# A nanobody against an anti-sigma factor antagonist

How do you grip a surface that is partly greasy and partly charged? That is the problem posed by our target, an anti-sigma factor antagonist from Amycolatopsis. Its site is mostly helical, with phenylalanine, methionine and other nonpolar residues alongside aspartates and arginines. A binder has to cover the former while accommodating the latter.

Here is the target: MNTPFPAVSVPAELTITTTDHEGARVLTPVGDLDAATAHVFAEALTDAVELGRPVVADLSRVEFLGCAGIRALFTAHDRAVSFTVVCDGARSLRRCLDVTGASAMVAVHPTLSRALAAAVAS

And here is the starting nanobody: QVQLVESGGGLVQAGGSLRLSCAASGITISNYVLAWYRQDPGKQRALVARIVGDFYPKYDDSVKGRFTISRDNAKNTVHLQMNSLKPEDTAVYYCNAARRPEGISYWGQGTQVTVSS

Structure prediction before any mutation:
Amino acid sequence: MNTPFPAVSVPAELTITTTDHEGARVLTPVGDLDAATAHVFAEALTDAVELGRPVVADLSRVEFLGCAGIRALFTAHDRAVSFTVVCDGARSLRRCLDVTGASAMVAVHPTLSRALAAAVAS
Amino acid sequence: QVQLVESGGGLVQAGGSLRLSCAASGITISNYVLAWYRQDPGKQRALVARIVGDFYPKYDDSVKGRFTISRDNAKNTVHLQMNSLKPEDTAVYYCNAARRPEGISYWGQGTQVTVSS
Repeated sequence: MNTPFPAVSVPAELTITTTDHEGARVLTPVGDLDAATAHVFAEALTDAVELGRPVVADLSRVEFLGCAGIRALFTAHDRAVSFTVVCDGARSLRRCLDVTGASAMVAVHPTLSRALAAAVAS
Repeated sequence: QVQLVESGGGLVQAGGSLRLSCAASGITISNYVLAWYRQDPGKQRALVARIVGDFYPKYDDSVKGRFTISRDNAKNTVHLQMNSLKPEDTAVYYCNAARRPEGISYWGQGTQVTVSS
């Protein structure tokens, strides 16, 4: 049976790299943060937040950010000691964070180095 | 000049309903965290409800299921529908619009809600 869309081969197209950097836990998702993948990201964020250290979500390699992904950012923000997001200002994803109101709640920095400096200084 | 003007408060009997409205000028509300706070005499303002963009709103536990925060971007207004009101809901209610990372916060002058038994 042929479908017009690749519904079966697309789910779980999200990988997350977790690194420690200058006292902060950095999560770097690669791929799409949507309804099908957001739970993976939310679980990784929950694990990071429970360490009691600053958490940085580096969205530089995220291709799509849906409502479920943004909810995961809000949950992390509510629970973390310090939570910041990396997204370059030239990206359409940054506009998404702005028009959805996410950047009114969560600090967004254009580079990882700036996000780390802000996170560690807290 | 930014202004937030609340309306819809008043005196209502327990079990009744009120709809608070907050009209914003000088800002576009879609770019802000929108919230309703309450203040009891001698206490700090306490969050009642907030909404960020089109995401699920957050409520204080005491009002879950009874209050609904909503926004109308076209009219640049935010609302608080208050159902099943109790005497303990009596307070001054404030509309708030904030950009938290920048430390920007705007407040209305407040509207009194009084719930009689």

We number each chain sequentially, without an antibody numbering scheme. Every structure and change in binding you will meet comes from a model's prediction, and none has been measured.

At the outset, the nanobody's CDR2 loop lies against the target helix bearing Phe74 and Asp78. Its CDR1 and CDR3 loops meet the stretch around the target's Ala104 and Met105.

## The surface around the target's Met105

We begin with P101W in CDR3, which is expected to hurt badly. The binder's Pro101 rests on the target's Ala104, Met105, Val106 and Ala107. With tryptophan there, the model cannot place the nanobody reliably, perhaps because a compact, rigid ring suits this spot better.

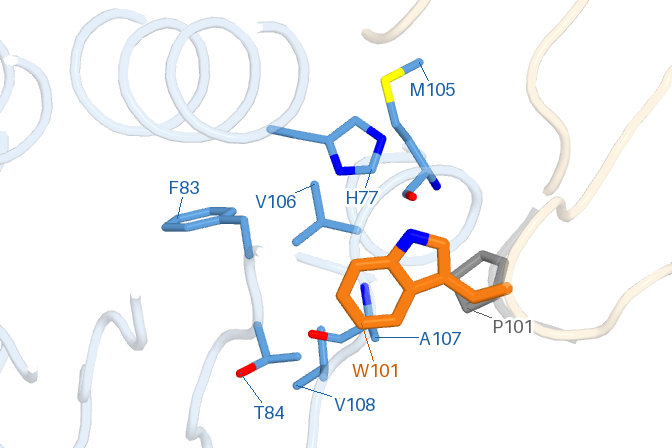
P101W laid onto the earlier pose near the target's Met105, Val106 and Ala107, with the old side chain gray, the new one orange and target residues blue. Throughout, dashed lines are the polar contacts of just the one model drawn; the discussion ignores those that don't recur across predictions.

Round two tries R50E in CDR2, and this is expected to help a great deal. The binder's Arg50 forms a salt bridge with the target's Asp78 and leans on Met105, whereas glutamate only grazes Met105. Elsewhere, the binder's Arg99 gains a hydrogen bond to the target's Ser103, while its Phe55 and Arg100 lose packing contacts. These contacts do not explain the gain, though arginine's length or charge may cost more than its bridge repays. Glu50 joins the running best.

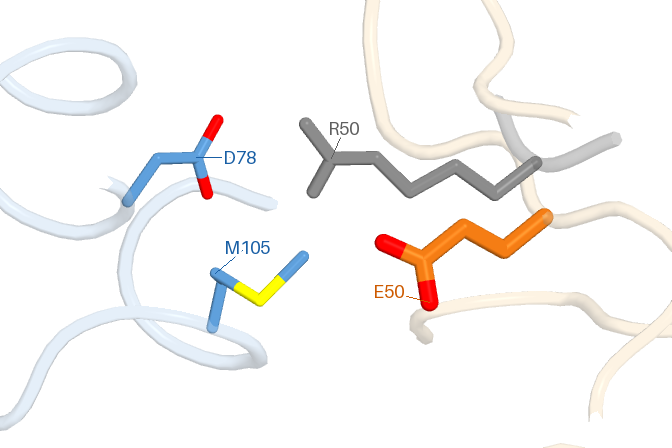
R50E beside the target's Asp78 and Met105.

Next, Y56F in CDR2 with R100F in CDR3 is expected to hurt severely. The binder's Tyr56 has no consistent partner at this stage, while its Arg100 makes a backbone-to-backbone hydrogen bond with the target's Ala104. The variant has no dependable pose, and we cannot divide the blame.

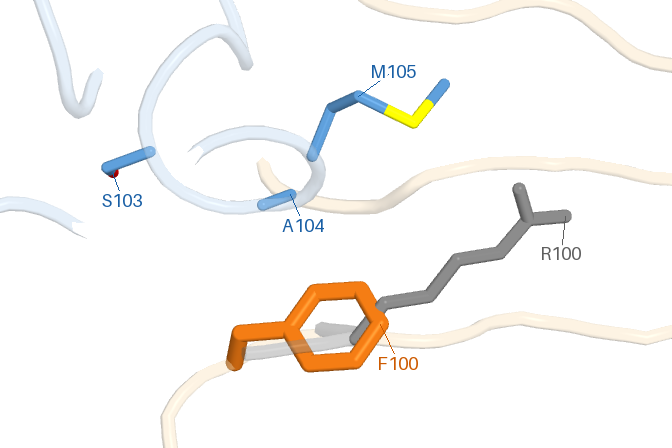
R100F laid onto the earlier pose by the target's Ser103, Ala104 and Met105.

Round four pairs R100F with K58S in CDR2, and is also expected to hurt severely. Serine cannot replace the salt bridge from the binder's Lys58 to the target's Asp78. Again the pose is uncertain, and either substitution could be responsible.

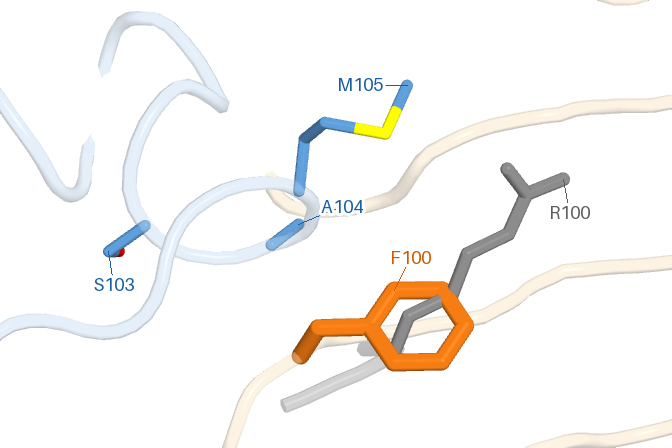
R100F from this pair, laid onto the earlier pose near the target's Ser103, Ala104 and Met105.

## CDR2 and its neighboring loops

Now we combine V33I in CDR1 with V52W in CDR2, a pair that is expected to help. Isoleucine keeps valine's partners, the target's Ala104 and Met105. At binder position 52, valine touches the target's Phe74, Gly101 and Met105; tryptophan gives up Gly101 but spreads across Phe74, His77, Asp78 and Met105.

The neighbors adjust too. The binder's Ser30 gains hydrogen bonds to the target backbone at Val99 and Gly101, and its Phe55 trades packing on the target's Phe74 for a backbone hydrogen bond to Arg71. We carry both substitutions forward, without yet crediting either.

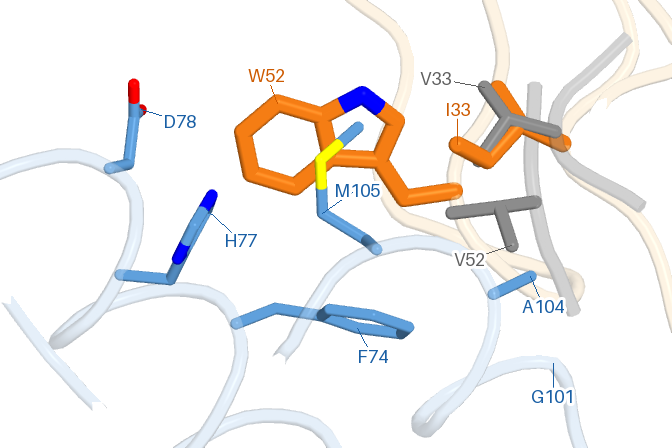
V52W and V33I among the target's Phe74, His77, Asp78, Ala104 and Met105.

What about W52V alone? It is expected to hurt. Valine reaches only the target's Phe74 and Gly101, and the binder's Ser30, Phe55 and Tyr56 each lose a contact. This isolates tryptophan's contribution: its broad ring probably covers a surface that valine cannot span. Trp52 stays.

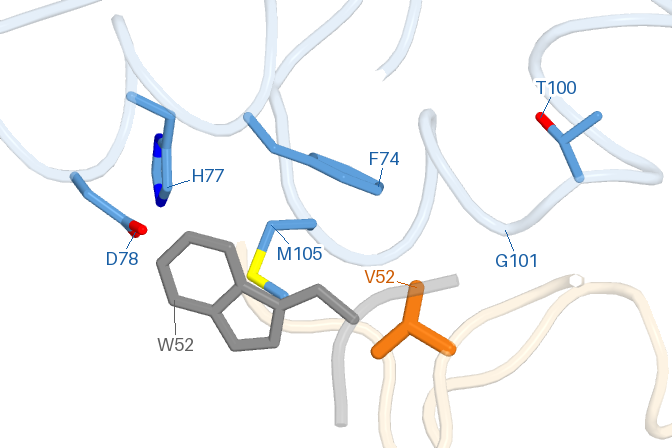
W52V facing the target's Phe74, His77, Asp78, Gly101 and Met105.

In round seven, R100F by itself is expected to hurt greatly. The binder's Arg100 now packs against the target's Met105 as well as bonding to Ala104, and phenylalanine leaves no trustworthy pose. Phenylalanine could make the same backbone bond, so the contacts offer little explanation. Still, this substitution may be enough to account for rounds three and four.

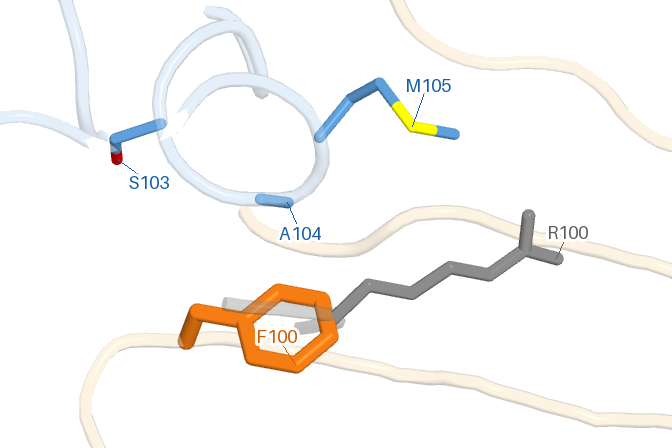
R100F alone, laid onto the earlier pose beside the target's Ser103, Ala104 and Met105.

Reverting both E50R and W52V is expected to hurt heavily. The binder's Glu50 has no lasting target contact, and the returning arginine merely brushes Met105, without its original salt bridge. Valine again covers less than tryptophan. The binder's Phe55 gains packing on the target's Phe74 and Thr100, but its Tyr56 loses Phe74, Thr75 and a hydrogen bond to Asp78.

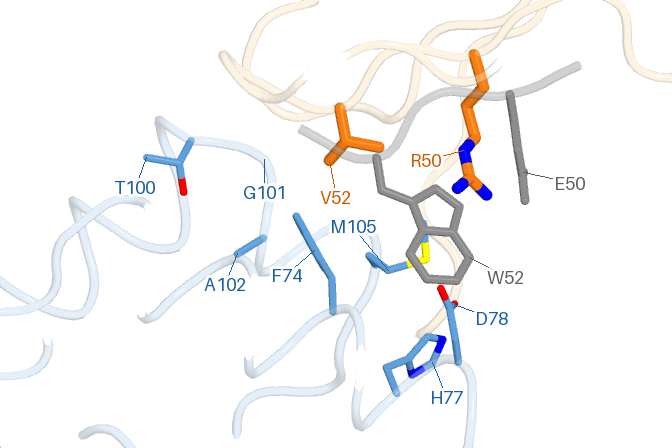
W52V and E50R near the target's Phe74, His77, Asp78 and Met105.

Round nine takes E50R with R100I and is expected to hurt a great deal. No convincing complex emerges, so we cannot tell whether isoleucine preserves Arg100's hold on the target's Ala104 and Met105, or how much harm it does itself.

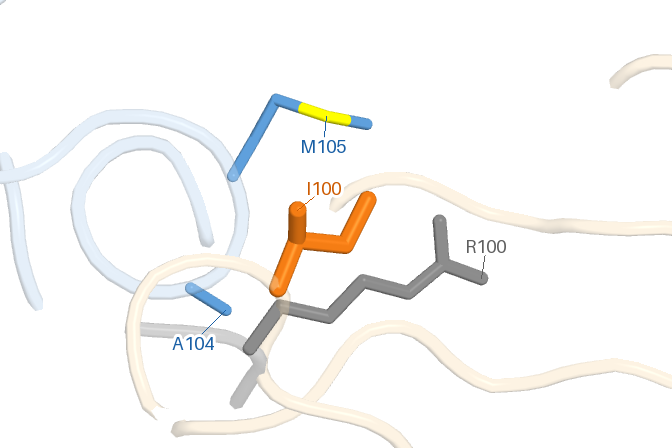
R100I next to the target's Ala104 and Met105.

Then comes E50R alone, expected to hurt just as we might call severe. The model no longer settles on a pose, even though the glutamate being replaced has no regular target partner. A residue can evidently matter without making a direct contact. We keep Glu50.

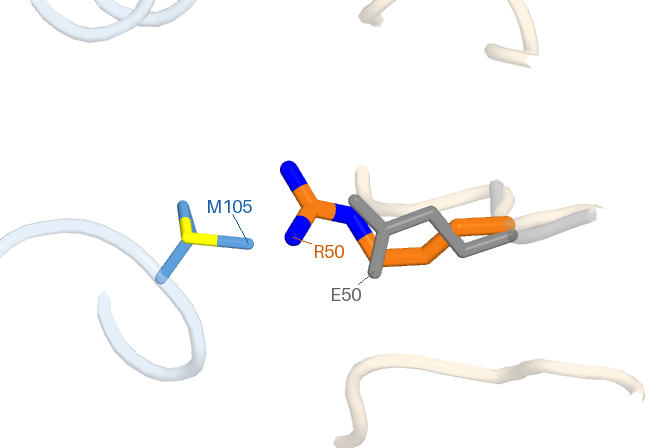
E50R laid onto the earlier pose near the target's Met105.

## Polar contacts and the flanks of the site

S30Y in CDR1 together with R100E in CDR3 is expected to hurt badly. The binder's small Ser30 hydrogen-bonds to the target backbone at Val99 and Gly101, where tyrosine may be too bulky. Glutamate, meanwhile, reverses the charge beside the target's Ala104 and Met105. With no reliable pose, we cannot separate these effects.

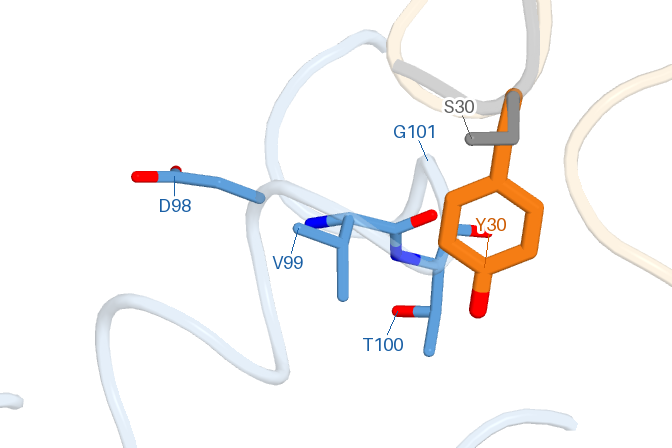
S30Y laid onto the earlier pose by the target's Asp98, Val99, Thr100 and Gly101.

Round twelve tests Y56F alone, and it is expected to hurt greatly. By now the binder's Tyr56 lies against the target's Phe74, Thr75 and Asp78, and hydrogen-bonds to Asp78. Phenylalanine keeps Phe74 and Thr75 and picks up Arg71, but loses Asp78. The binder's Lys58 also stops packing on Asp78, and its Ser30 loses the bond to the target's Val99. The tyrosine hydroxyl seems to anchor more than its own ring.

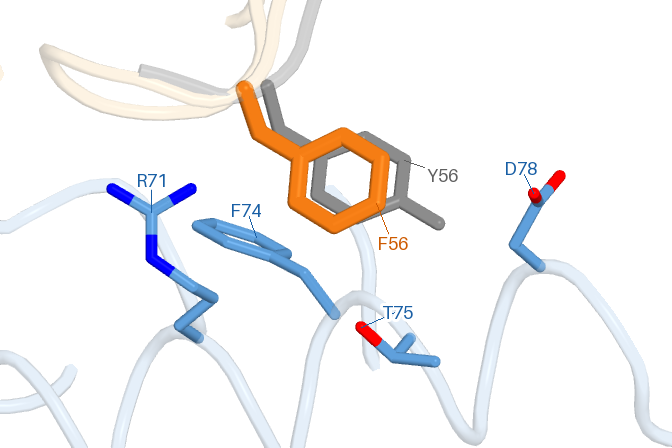
Y56F against the target's Arg71, Phe74, Thr75 and Asp78.

T28S in CDR1 is expected to make little difference. Neither threonine nor serine engages the target consistently, so dropping a methyl group probably goes unnoticed. The running best keeps Thr28.

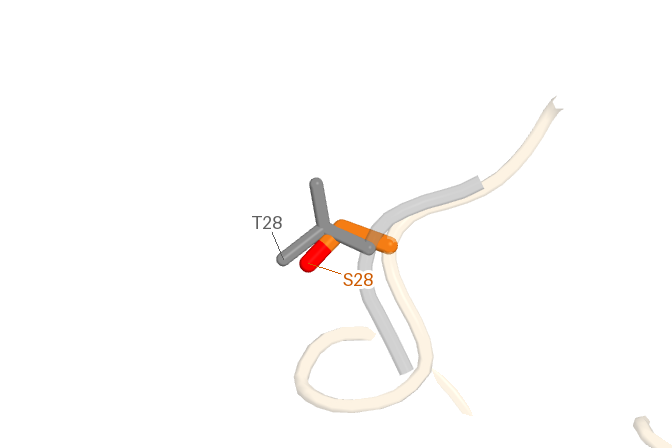
T28S, with no target residue close enough to be drawn.

## Packing and charge across the three loops

We turn to I33V in CDR1, which is expected to help. Both side chains sit on the target's Ala104 and Met105. The binder's Phe55 regains the target's Phe74, while its Arg99 loses a hydrogen bond to the backbone of Ser103. The smaller valine may let the loops seat better, which suggests that tryptophan supplied the gain in round five. Val33 returns to the running best.

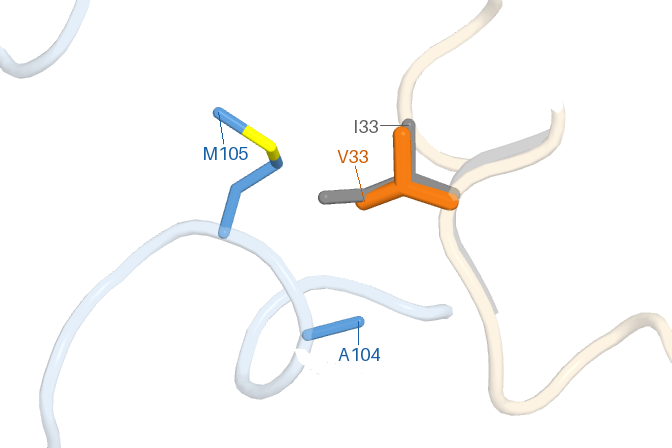
I33V against the target's Ala104 and Met105.

K58N in CDR2 is expected to hurt. The binder's Lys58 both packs against the target's Asp78 and forms a salt bridge with it. Asparagine, shorter and neutral, hardly reaches that aspartate, so length and positive charge both appear useful.

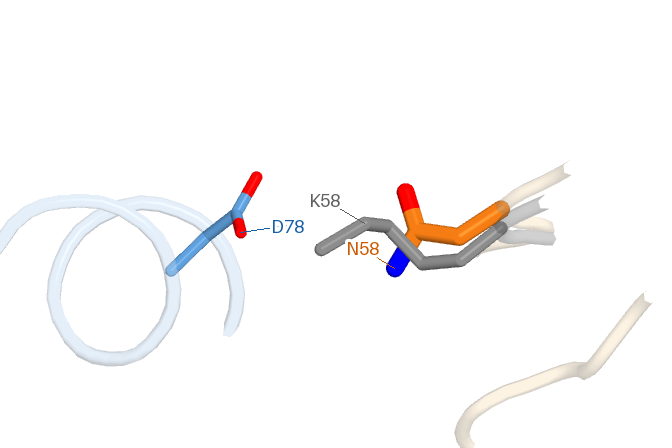
K58N beside the target's Asp78.

With P101I in CDR3, the change is expected to hurt severely. Isoleucine retains proline's packing from the target's Ala104 through Ala107, and even adds a backbone hydrogen bond to Ala104. But the binder's Val33 loses Ala104, and its Arg99 loses a salt bridge to the target's Asp98, along with an unfavorable approach to Arg94. Taken with P101W, this suggests that proline holds the loop in a useful shape.

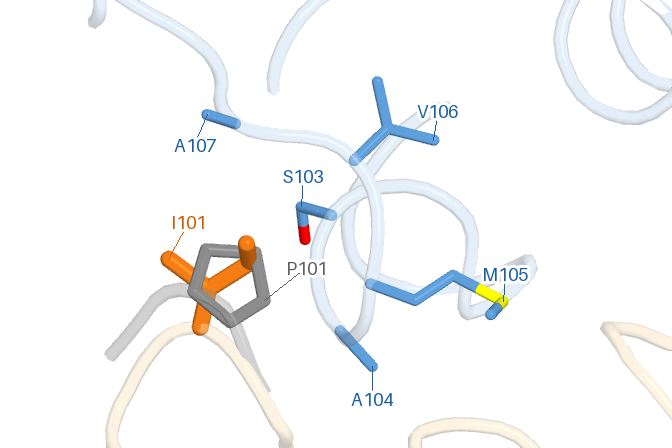
P101I along the target's Ser103, Ala104, Met105, Val106 and Ala107.

One position along, E102P is expected to hurt badly. The binder's Glu102 only skims the target's Arg94 and Ser103, yet proline leaves the pose unresolved. It may distort the loop's backbone, or remove a helpful negative charge near Arg94.

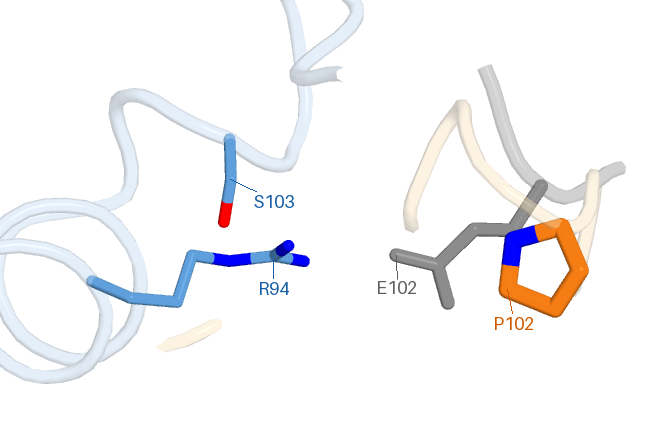
E102P laid onto the earlier pose near the target's Arg94 and Ser103.

Y32R in CDR1 is expected to hurt heavily. The binder's Tyr32 makes only glancing contact with the target's Ala104, but the arginine variant cannot be placed with confidence. So slight a contact does not explain the result; the ring may support the nanobody's own loops.

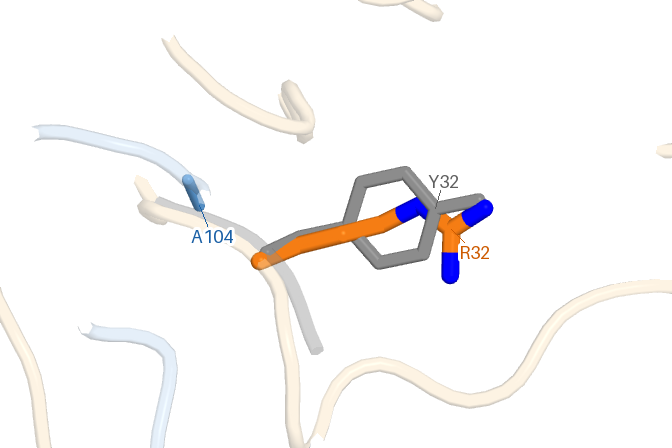
Y32R laid onto the earlier pose by the target's Ala104.

## What this target wants

The best design overall comes from round fourteen and differs from the start by R50E and V52W. It has a confidently modelled interface and is predicted to bind far better than the starting nanobody.

Here is its sequence: QVQLVESGGGLVQAGGSLRLSCAASGITISNYVLAWYRQDPGKQRALVAEIWGDFYPKYDDSVKGRFTISRDNAKNTVHLQMNSLKPEDTAVYYCNAARRPEGISYWGQGTQVTVSS

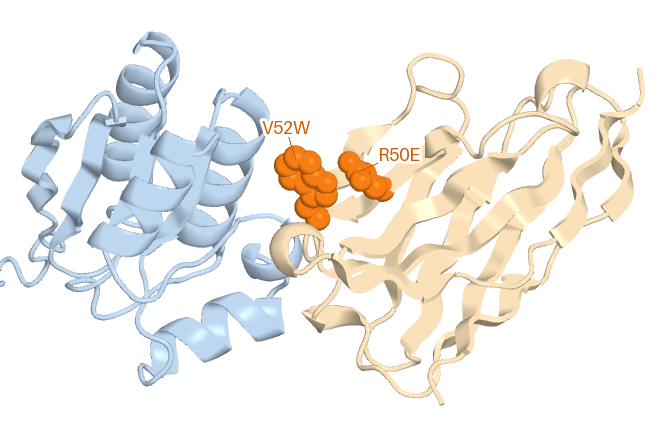
The whole final complex, with the target pale blue, the binder pale orange and the side chains that differ from the start as orange spheres.

Along the target's Phe74 helix, the predictions favor broad aromatic cover from the binder's Trp52, with Phe55 packing alongside. They favor meeting the target's Asp78 with the hydroxyl of Tyr56 and the long, positive side chain of Lys58. At binder position 50 they prefer glutamate to arginine, even where arginine can form a salt bridge.

Around the target's Ala104 and Met105, they favor a compact valine at binder position 33, arginine at 100 and proline at 101. The binder's Ser30 and Arg99 complete the modelled interface with polar contacts, though neither is tested alone.

What should we avoid? The predictions argue against shrinking the binder's Trp52, removing the hydroxyl or charge that faces the target's Asp78, and replacing the binder's Pro101 with a larger hydrophobic residue. They also disfavor phenylalanine at binder position 100, proline at 102 and arginine at 32. On this target, a residue with little direct contact is not necessarily free to change.